A methionine on one helix of a DNA-binding, CsgD family transcriptional regulator from Sphingomonas offered a long, flexible, greasy side chain to bind against. Around it lay a glutamine, an alanine and some leucines, and a neighboring helix added arginines and a glutamate. This was the site for a 116-residue nanobody.

The target: MSVHLTDREREVLGLVVDGLSSKQVAMALSISPRTVEGHIEHLRLKLGAANRCHMVFIATSLGLLKR

The starting nanobody: QVQLVESGGGLVRTGGSLRLSCAASGSGVDIILAKWYRQAPGLQREWIATIYGSGAVEYASSVEGRFTGSRENEETVYLYLNNLEPEDTAVYYCEVTLRRTLNRYWGQGTQVTVSS

Predicted structure:
Amino acid sequence: MSVHLTDREREVLGLVVDGLSSKQVAMALSISPRTVEGHIEHLRLKLGAANRCHMVFIATSLGLLKR
Amino acid sequence: QVQLVESGGGLVRTGGSLRLSCAASGSGVDIILAKWYRQAPGLQREWIATIYGSGAVEYASSVEGRFTGSRENEETVYLYLNNLEPEDTAVYYCEVTLRRTLNRYWGQGTQVTVSS
């Protein structure tokens, strides 16, 4: 099974895994917090995560951010 | 491939000011997150400021009002240290996150020494 992330999804996921809030991610990427929340929702669905913590666990376990 | 260089430290008298610089070099660098830390002898490393890609800055209460962070461009951030006190004596470190890799990079630190 493979998961295909857009560039923006990868950026958001990386910062979320590093512990940033949606507001902090928005400040890092110069986008709105609403846009960040949209990306997080899409990420959760793509990863099959029940919540944000579960999403972080899945992303780390699958090595999605180490390139 | 990516090199991170901190600079701008030195010896300064109480009440003095310094500008620390944190510069990333390499292909396609774009700093989206820069965190400044310091470590004084015998103490644990202390977070002092976070500079975001937008230019927004968050500060630890211990330095708020005296230190100012700024993002010069995609490759370089600064930390301005004002009204320095002997207690600010430490090695100052910069950790950056780059957009392309999302990896974190640390420099080797720059020494700040504040004499009375």

Every structure and verdict here was computed, with no experiment behind it. Positions are numbered sequentially along each chain, not by an antibody scheme.

At the start, the binder's CDR1 set I32 and L33 against the target's L15, L20 and A28. CDR2 met Q24, M27 and A28, while CDR3 reached R10 and E11. Each mutant was built on the running best and compared with it.

Let's begin with R to Q at position 99 and N to R at position 103, both in CDR3. They helped predicted binding. The binder's R99 had formed a salt bridge with the target's E11, but also sat near the like charge of R8. Q99 still lay against E11 and hydrogen bonded to it, plausibly keeping a useful partner without the repulsion. R103 grazed the target's R67, which the binder's R104 now also approached. Both edits entered the running best, though this comparison could not divide the credit.

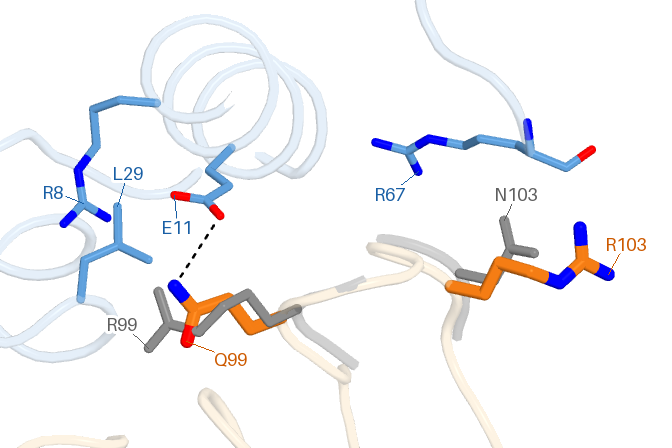
R to Q at 99 and N to R at 103 near the target's R8, E11 and R67, with old side chains gray, new ones orange and target residues blue. Each close-up shows one of several predicted models, with close polar atoms joined by dashes; the text follows the consensus of the predictions, so the two can differ.

The next mutant combined L to F at position 33, Y to F at position 52 and R to G at position 104. The computed verdict was strongly destabilizing. L33 had rested on the target's L20, and Y52 had hydrogen bonded to Q24, which phenylalanine's ring cannot do. No reliable placement emerged, so the blame could not be assigned.

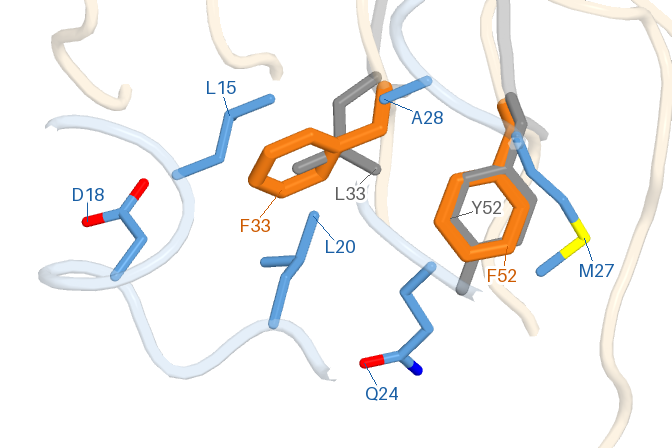
Y to F at 52 and L to F at 33, with the target's L20, Q24, M27 and A28.

Pairing I to L at position 32 with Y to F at position 52 was unfavorable in the model. F52 still covered the target's Q24, M27 and A28 but lost the hydrogen bond to Q24. L32 kept the target's L15 and L29 but let go of A28. Either loss could have mattered, and new hydrogen bonds from the binder's E58 to Q24 and from its L102 backbone to R67 did not compensate.

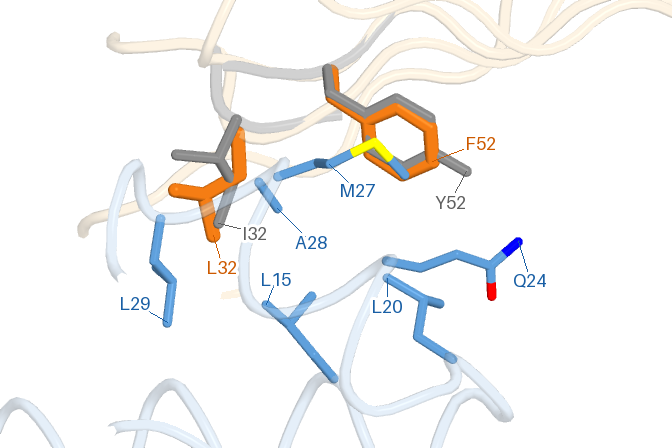
Y to F at 52 and I to L at 32, with the target's L15, Q24, A28 and L29.

Together, Y to H at position 52, S to R at position 54 and T to G at position 101 probably impaired binding severely. Y52 and S54 had both lain against the target's M27, while T101 only brushed K66. A smaller ring beside a long, charged arginine may have spoiled the fit around M27, but the complex was too uncertain to show it.

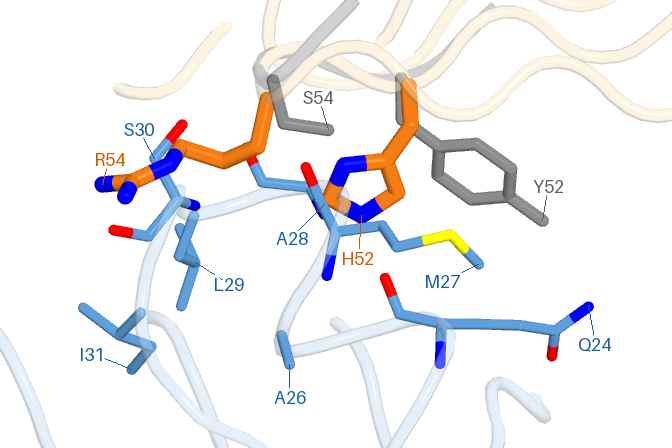
S to R at 54 and Y to H at 52, laid onto the earlier design's pose near the target's Q24, M27 and S30.

For S to N at position 54 alone, the predicted effect was favorable. Asparagine kept the backbone-to-backbone hydrogen bond with the target's M27 and the packing against M27 and S30. It gave up serine's additional bond to the M27 backbone, so the contacts did not explain the gain. N54 joined the running best.

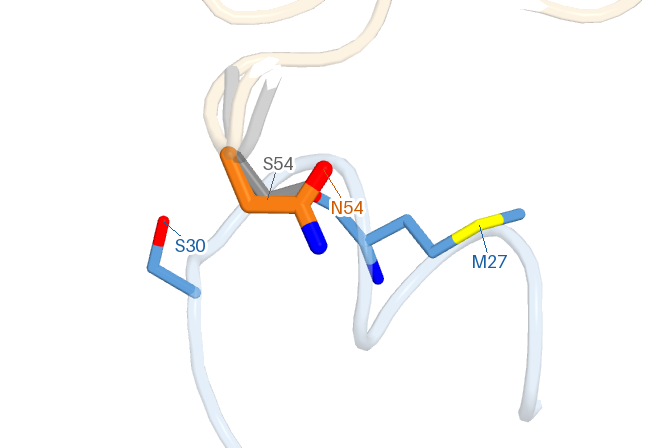
S to N at 54 beside the target's M27 and S30.

With G to Y at position 53, the binder's modelled hold loosened drastically. This CDR2 glycine had lightly touched the target's M27, A28 and S30, and with tyrosine there was no dependable pose. Perhaps the ring had no room, or the loop needed a backbone shape that glycine adopts easily.

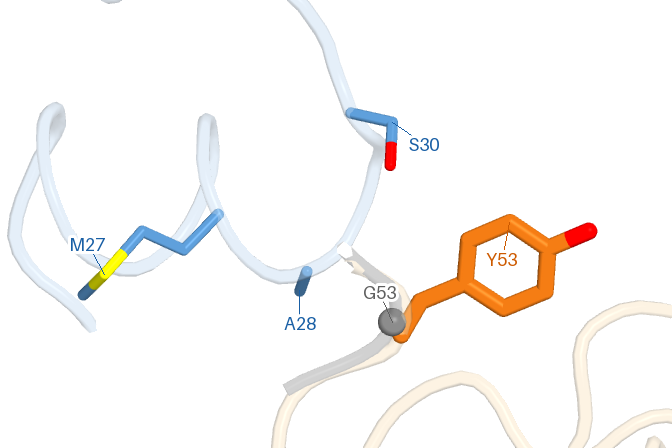
G to Y at 53 beside the target's M27, A28 and S30.

Consider N to S at position 54 with Q to R at position 99. They hurt predicted binding badly. Both restored starting residues, one facing the target's M27 and the other E11, and the binder no longer docked convincingly. S54 had docked well alongside Q99 and R103, so suspicion fell on R99, whose charge may be unwelcome near the target's R8 in this arginine-rich loop.

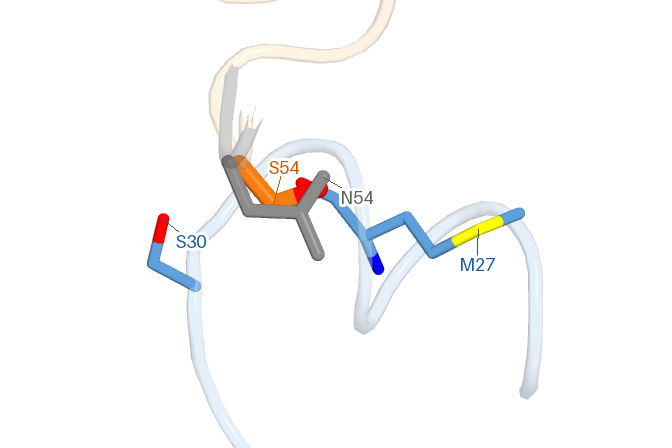
N to S at 54, laid onto the earlier design's pose beside the target's M27 and S30.

Another mutant carried E to N at position 58 and L to Y at position 102. The model judged it highly destabilizing. E58 had only skimmed the target's Q24 and M27, whereas L102 had nestled against R10 and E11, whose carbon stems can suit a leucine. Tyrosine may have been too bulky, though with two edits and no trustworthy pose that remained a guess.

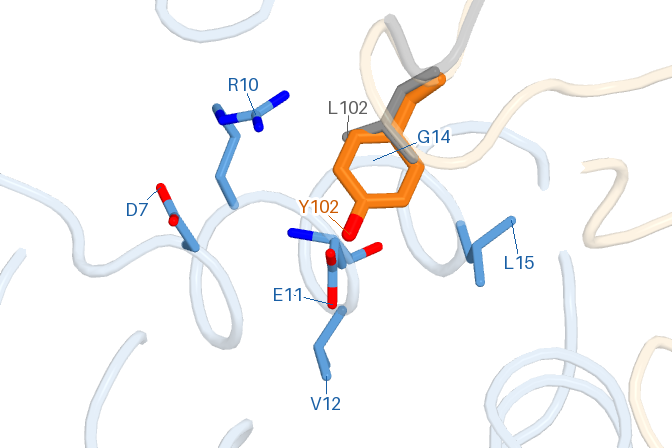
L to Y at 102, laid onto the earlier design's pose near the target's R10, E11 and G14.

Y to M at position 52, E to L at position 58 and R to Y at position 104 came out very unfavorable in the prediction. E58 and R104 had made only glancing contacts, the latter with the target's D18. Methionine offered neither the ring nor the hydroxyl that Y52 had brought to Q24, making it a natural suspect, but no clear complex formed to confirm this.

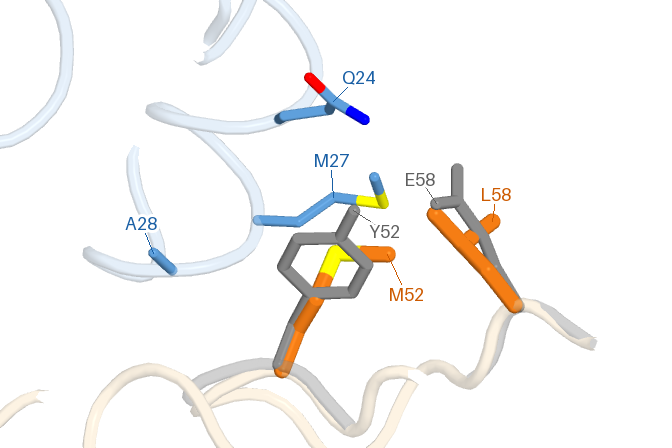
Y to M at 52 and E to L at 58, laid onto the earlier design's pose near the target's Q24, M27 and A28.

T to W at position 97 with R to L at position 104 probably weakened binding a great deal. Tryptophan turned a faint touch on the target's L15 into real packing. However, L104 lost the slight contact with D18, and the binder's R100 lost its backbone hydrogen bond to R10. The large ring may have bought its contact by displacing CDR3.

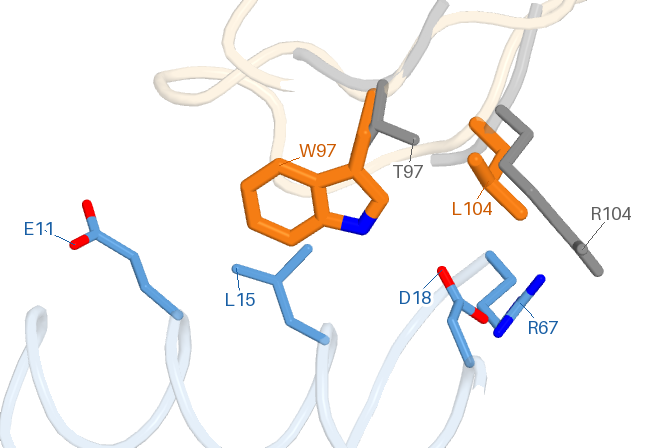
T to W at 97 and R to L at 104, with the target's E11, L15 and D18.

For R to K at position 100, the computed effect was about nil. R100 had made a backbone hydrogen bond to the target's R10, while K100 had no consistent contact. The position seemed indifferent between these two long, positive side chains, and the running best kept its arginine.

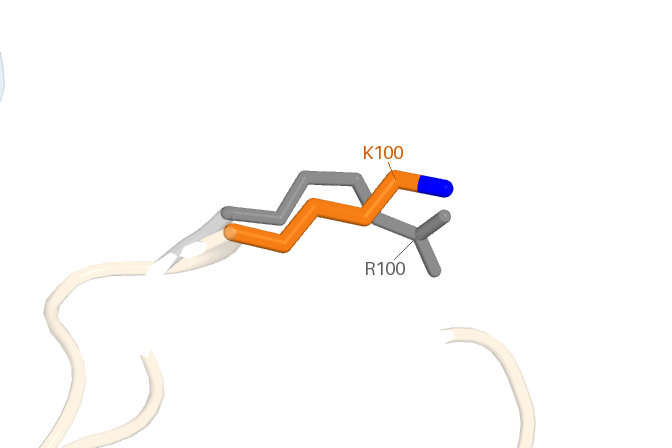
R to K at 100, with no target residue close enough to be drawn.

With Y to L at position 52, G to S at position 53 and R to K at position 104, the predicted grip slackened sharply. Leucine removed the hydroxyl that had reached the target's Q24, and serine added a side chain near M27 and A28. Lysine preserved the charge near D18, making the CDR2 edits likelier causes, although the pose was unresolved.

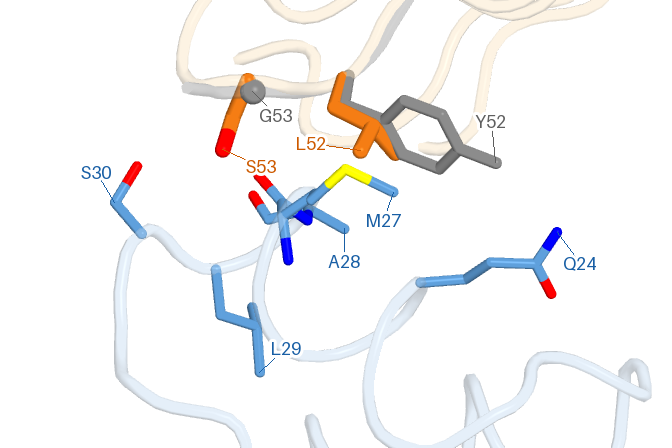
Y to L at 52 and G to S at 53, laid onto the earlier design's pose near the target's Q24, M27 and A28.

Now take L to A at position 33 by itself. It did heavy damage to predicted binding. Leucine had supplied a hydrophobic contact with the target's L20, and with alanine the binder found no secure position. A lone methyl group was presumably too little to fill that space or support the neighboring loops.

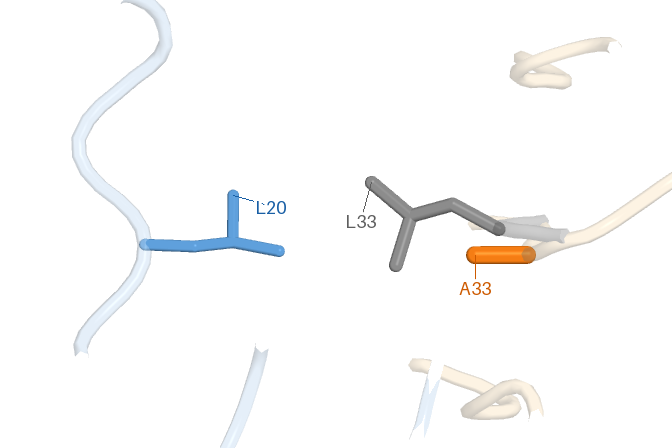
L to A at 33, laid onto the earlier design's pose beside the target's L20.

The next edits were G to T at position 53, N to V at position 54 and T to I at position 97. The computed result was deeply destabilizing, with no credible pose. Threonine and valine branch close to the backbone, which could have strained the turn that bonded to the target's M27. The contribution of I97, at a position that had just reached L15, was unknown.

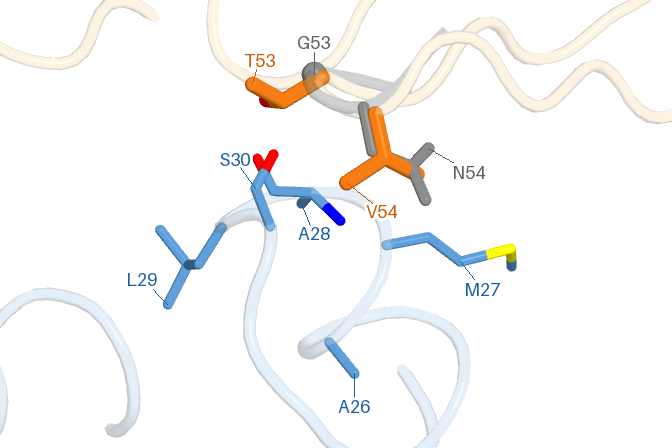
N to V at 54 and G to T at 53, laid onto the earlier design's pose near the target's M27, A28 and S30.

G to T at position 53, N to L at position 54 and R to Y at position 100 were markedly unfavorable as modelled. Positions 54 and 100 had made backbone hydrogen bonds to the target's M27 and R10, but no firm placement survived. Unbranched near its backbone, leucine fared no better than valine, which hinted at the shared loss of G53 or of a small polar residue at 54.

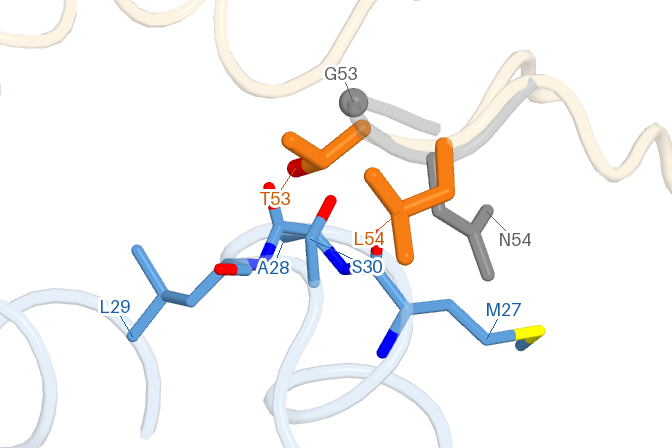
N to L at 54 and G to T at 53, laid onto the earlier design's pose near the target's M27, A28 and S30.

L to M at position 33, G to H at position 53 and L to N at position 102 probably cost much of the binding. These edits disturbed all three loops, replacing the leucines that met the target's L20, R10 and E11 and putting a ring at the glycine near M27. The docking was too doubtful to separate their effects.

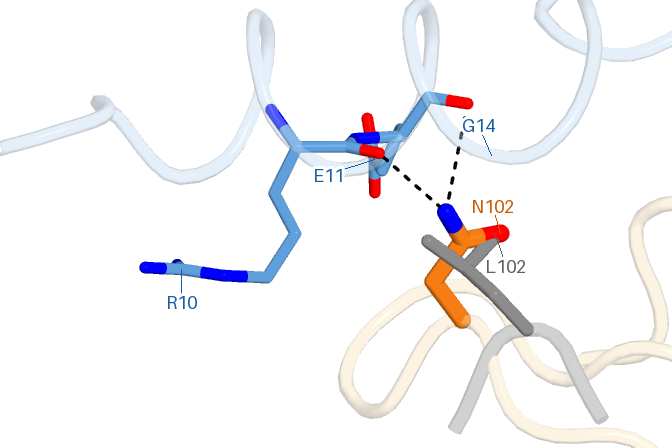
L to N at 102 near the target's R10, E11 and G14.

For L to E at position 33 alone, the predicted effect was strongly unfavorable. No believable pose remained. Glutamate put a negative charge where leucine had met the target's L20, and shielding a carboxylate from water against a hydrocarbon is costly. That suggested the position needed hydrophobic character as well as size.

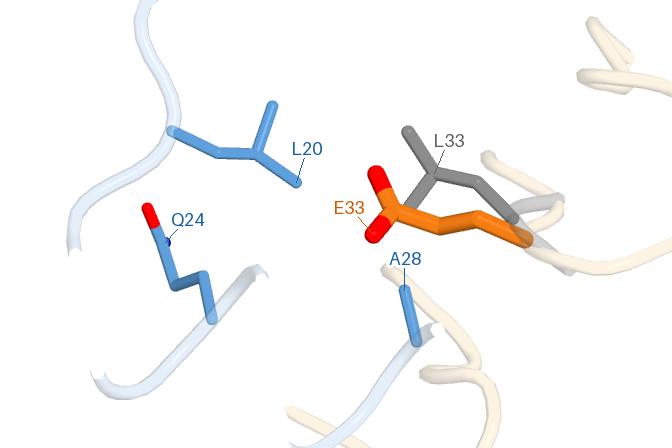
L to E at 33, laid onto the earlier design's pose near the target's L20, Q24 and A28.

With L to V at position 33, L to D at position 98 and R to K at position 100, the modelled hold tightened. V33 traded packing on the target's L20 for light touches on L15, L20 and A28. Neither residue at 98 made lasting target contact. K100 kept the backbone hydrogen bond to R10 this time, and the binder's L102 gained one to R67. Since lysine alone had been neutral, V33 or D98 may have helped the loops settle, but neither was isolated. All three edits were carried forward.

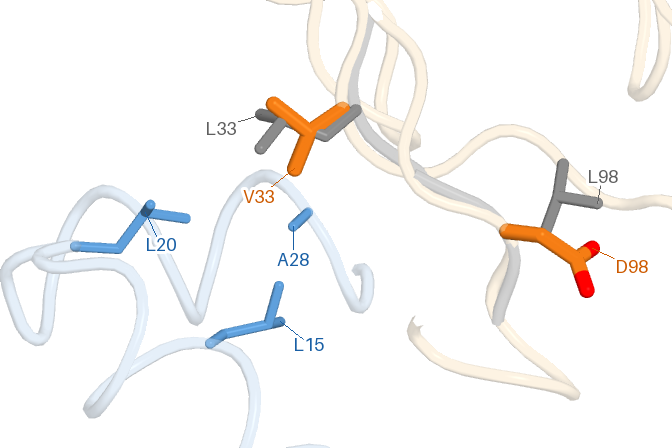
L to V at 33 and L to D at 98, with the target's L15, L20 and A28.

That mutant was the overall best, with a confidently predicted interface and a computed standing far above the start. It carried V33, N54, D98, Q99, K100 and R103.

Its sequence: QVQLVESGGGLVRTGGSLRLSCAASGSGVDIIVAKWYRQAPGLQREWIATIYGNGAVEYASSVEGRFTGSRENEETVYLYLNNLEPEDTAVYYCEVTDQKTLRRYWGQGTQVTVSS

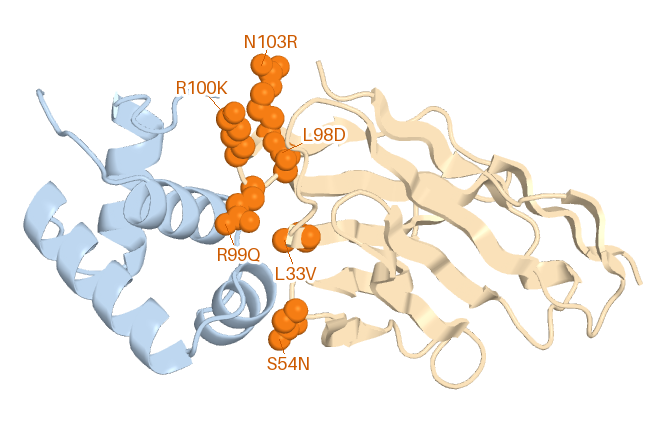
The whole final complex, with the target pale blue, the binder pale orange and side chains that differ from the start as orange spheres.

Against this target, the predictions favored a close-fitting CDR2 around Q24, M27 and A28. That meant tyrosine at binder position 52 to pack and hydrogen bond, glycine at 53, and a small polar residue at 54, preferably asparagine, with its backbone bonded to M27. A56 added packing on M27, and E58 a hydrogen bond to Q24. Every mutant that replaced Y52 or G53 fared worse, though only G to Y at 53 was tested alone.

In CDR1, the models favored medium, branched hydrophobic side chains for the target's L15, L20 and A28: isoleucine at 32 and valine or leucine at 33, where alanine and glutamate should be avoided. In CDR3, they favored neutral glutamine at 99 for E11, lysine or arginine at 100 with its backbone reaching R10, and leucine at 102 against R10 and E11. The binder's R103 and R104 ended up against the target's R67 and D18. Mutants that brought larger rings into the interface all did poorly, so the predictions favored modest side chains that left the backbone hydrogen bonds in place.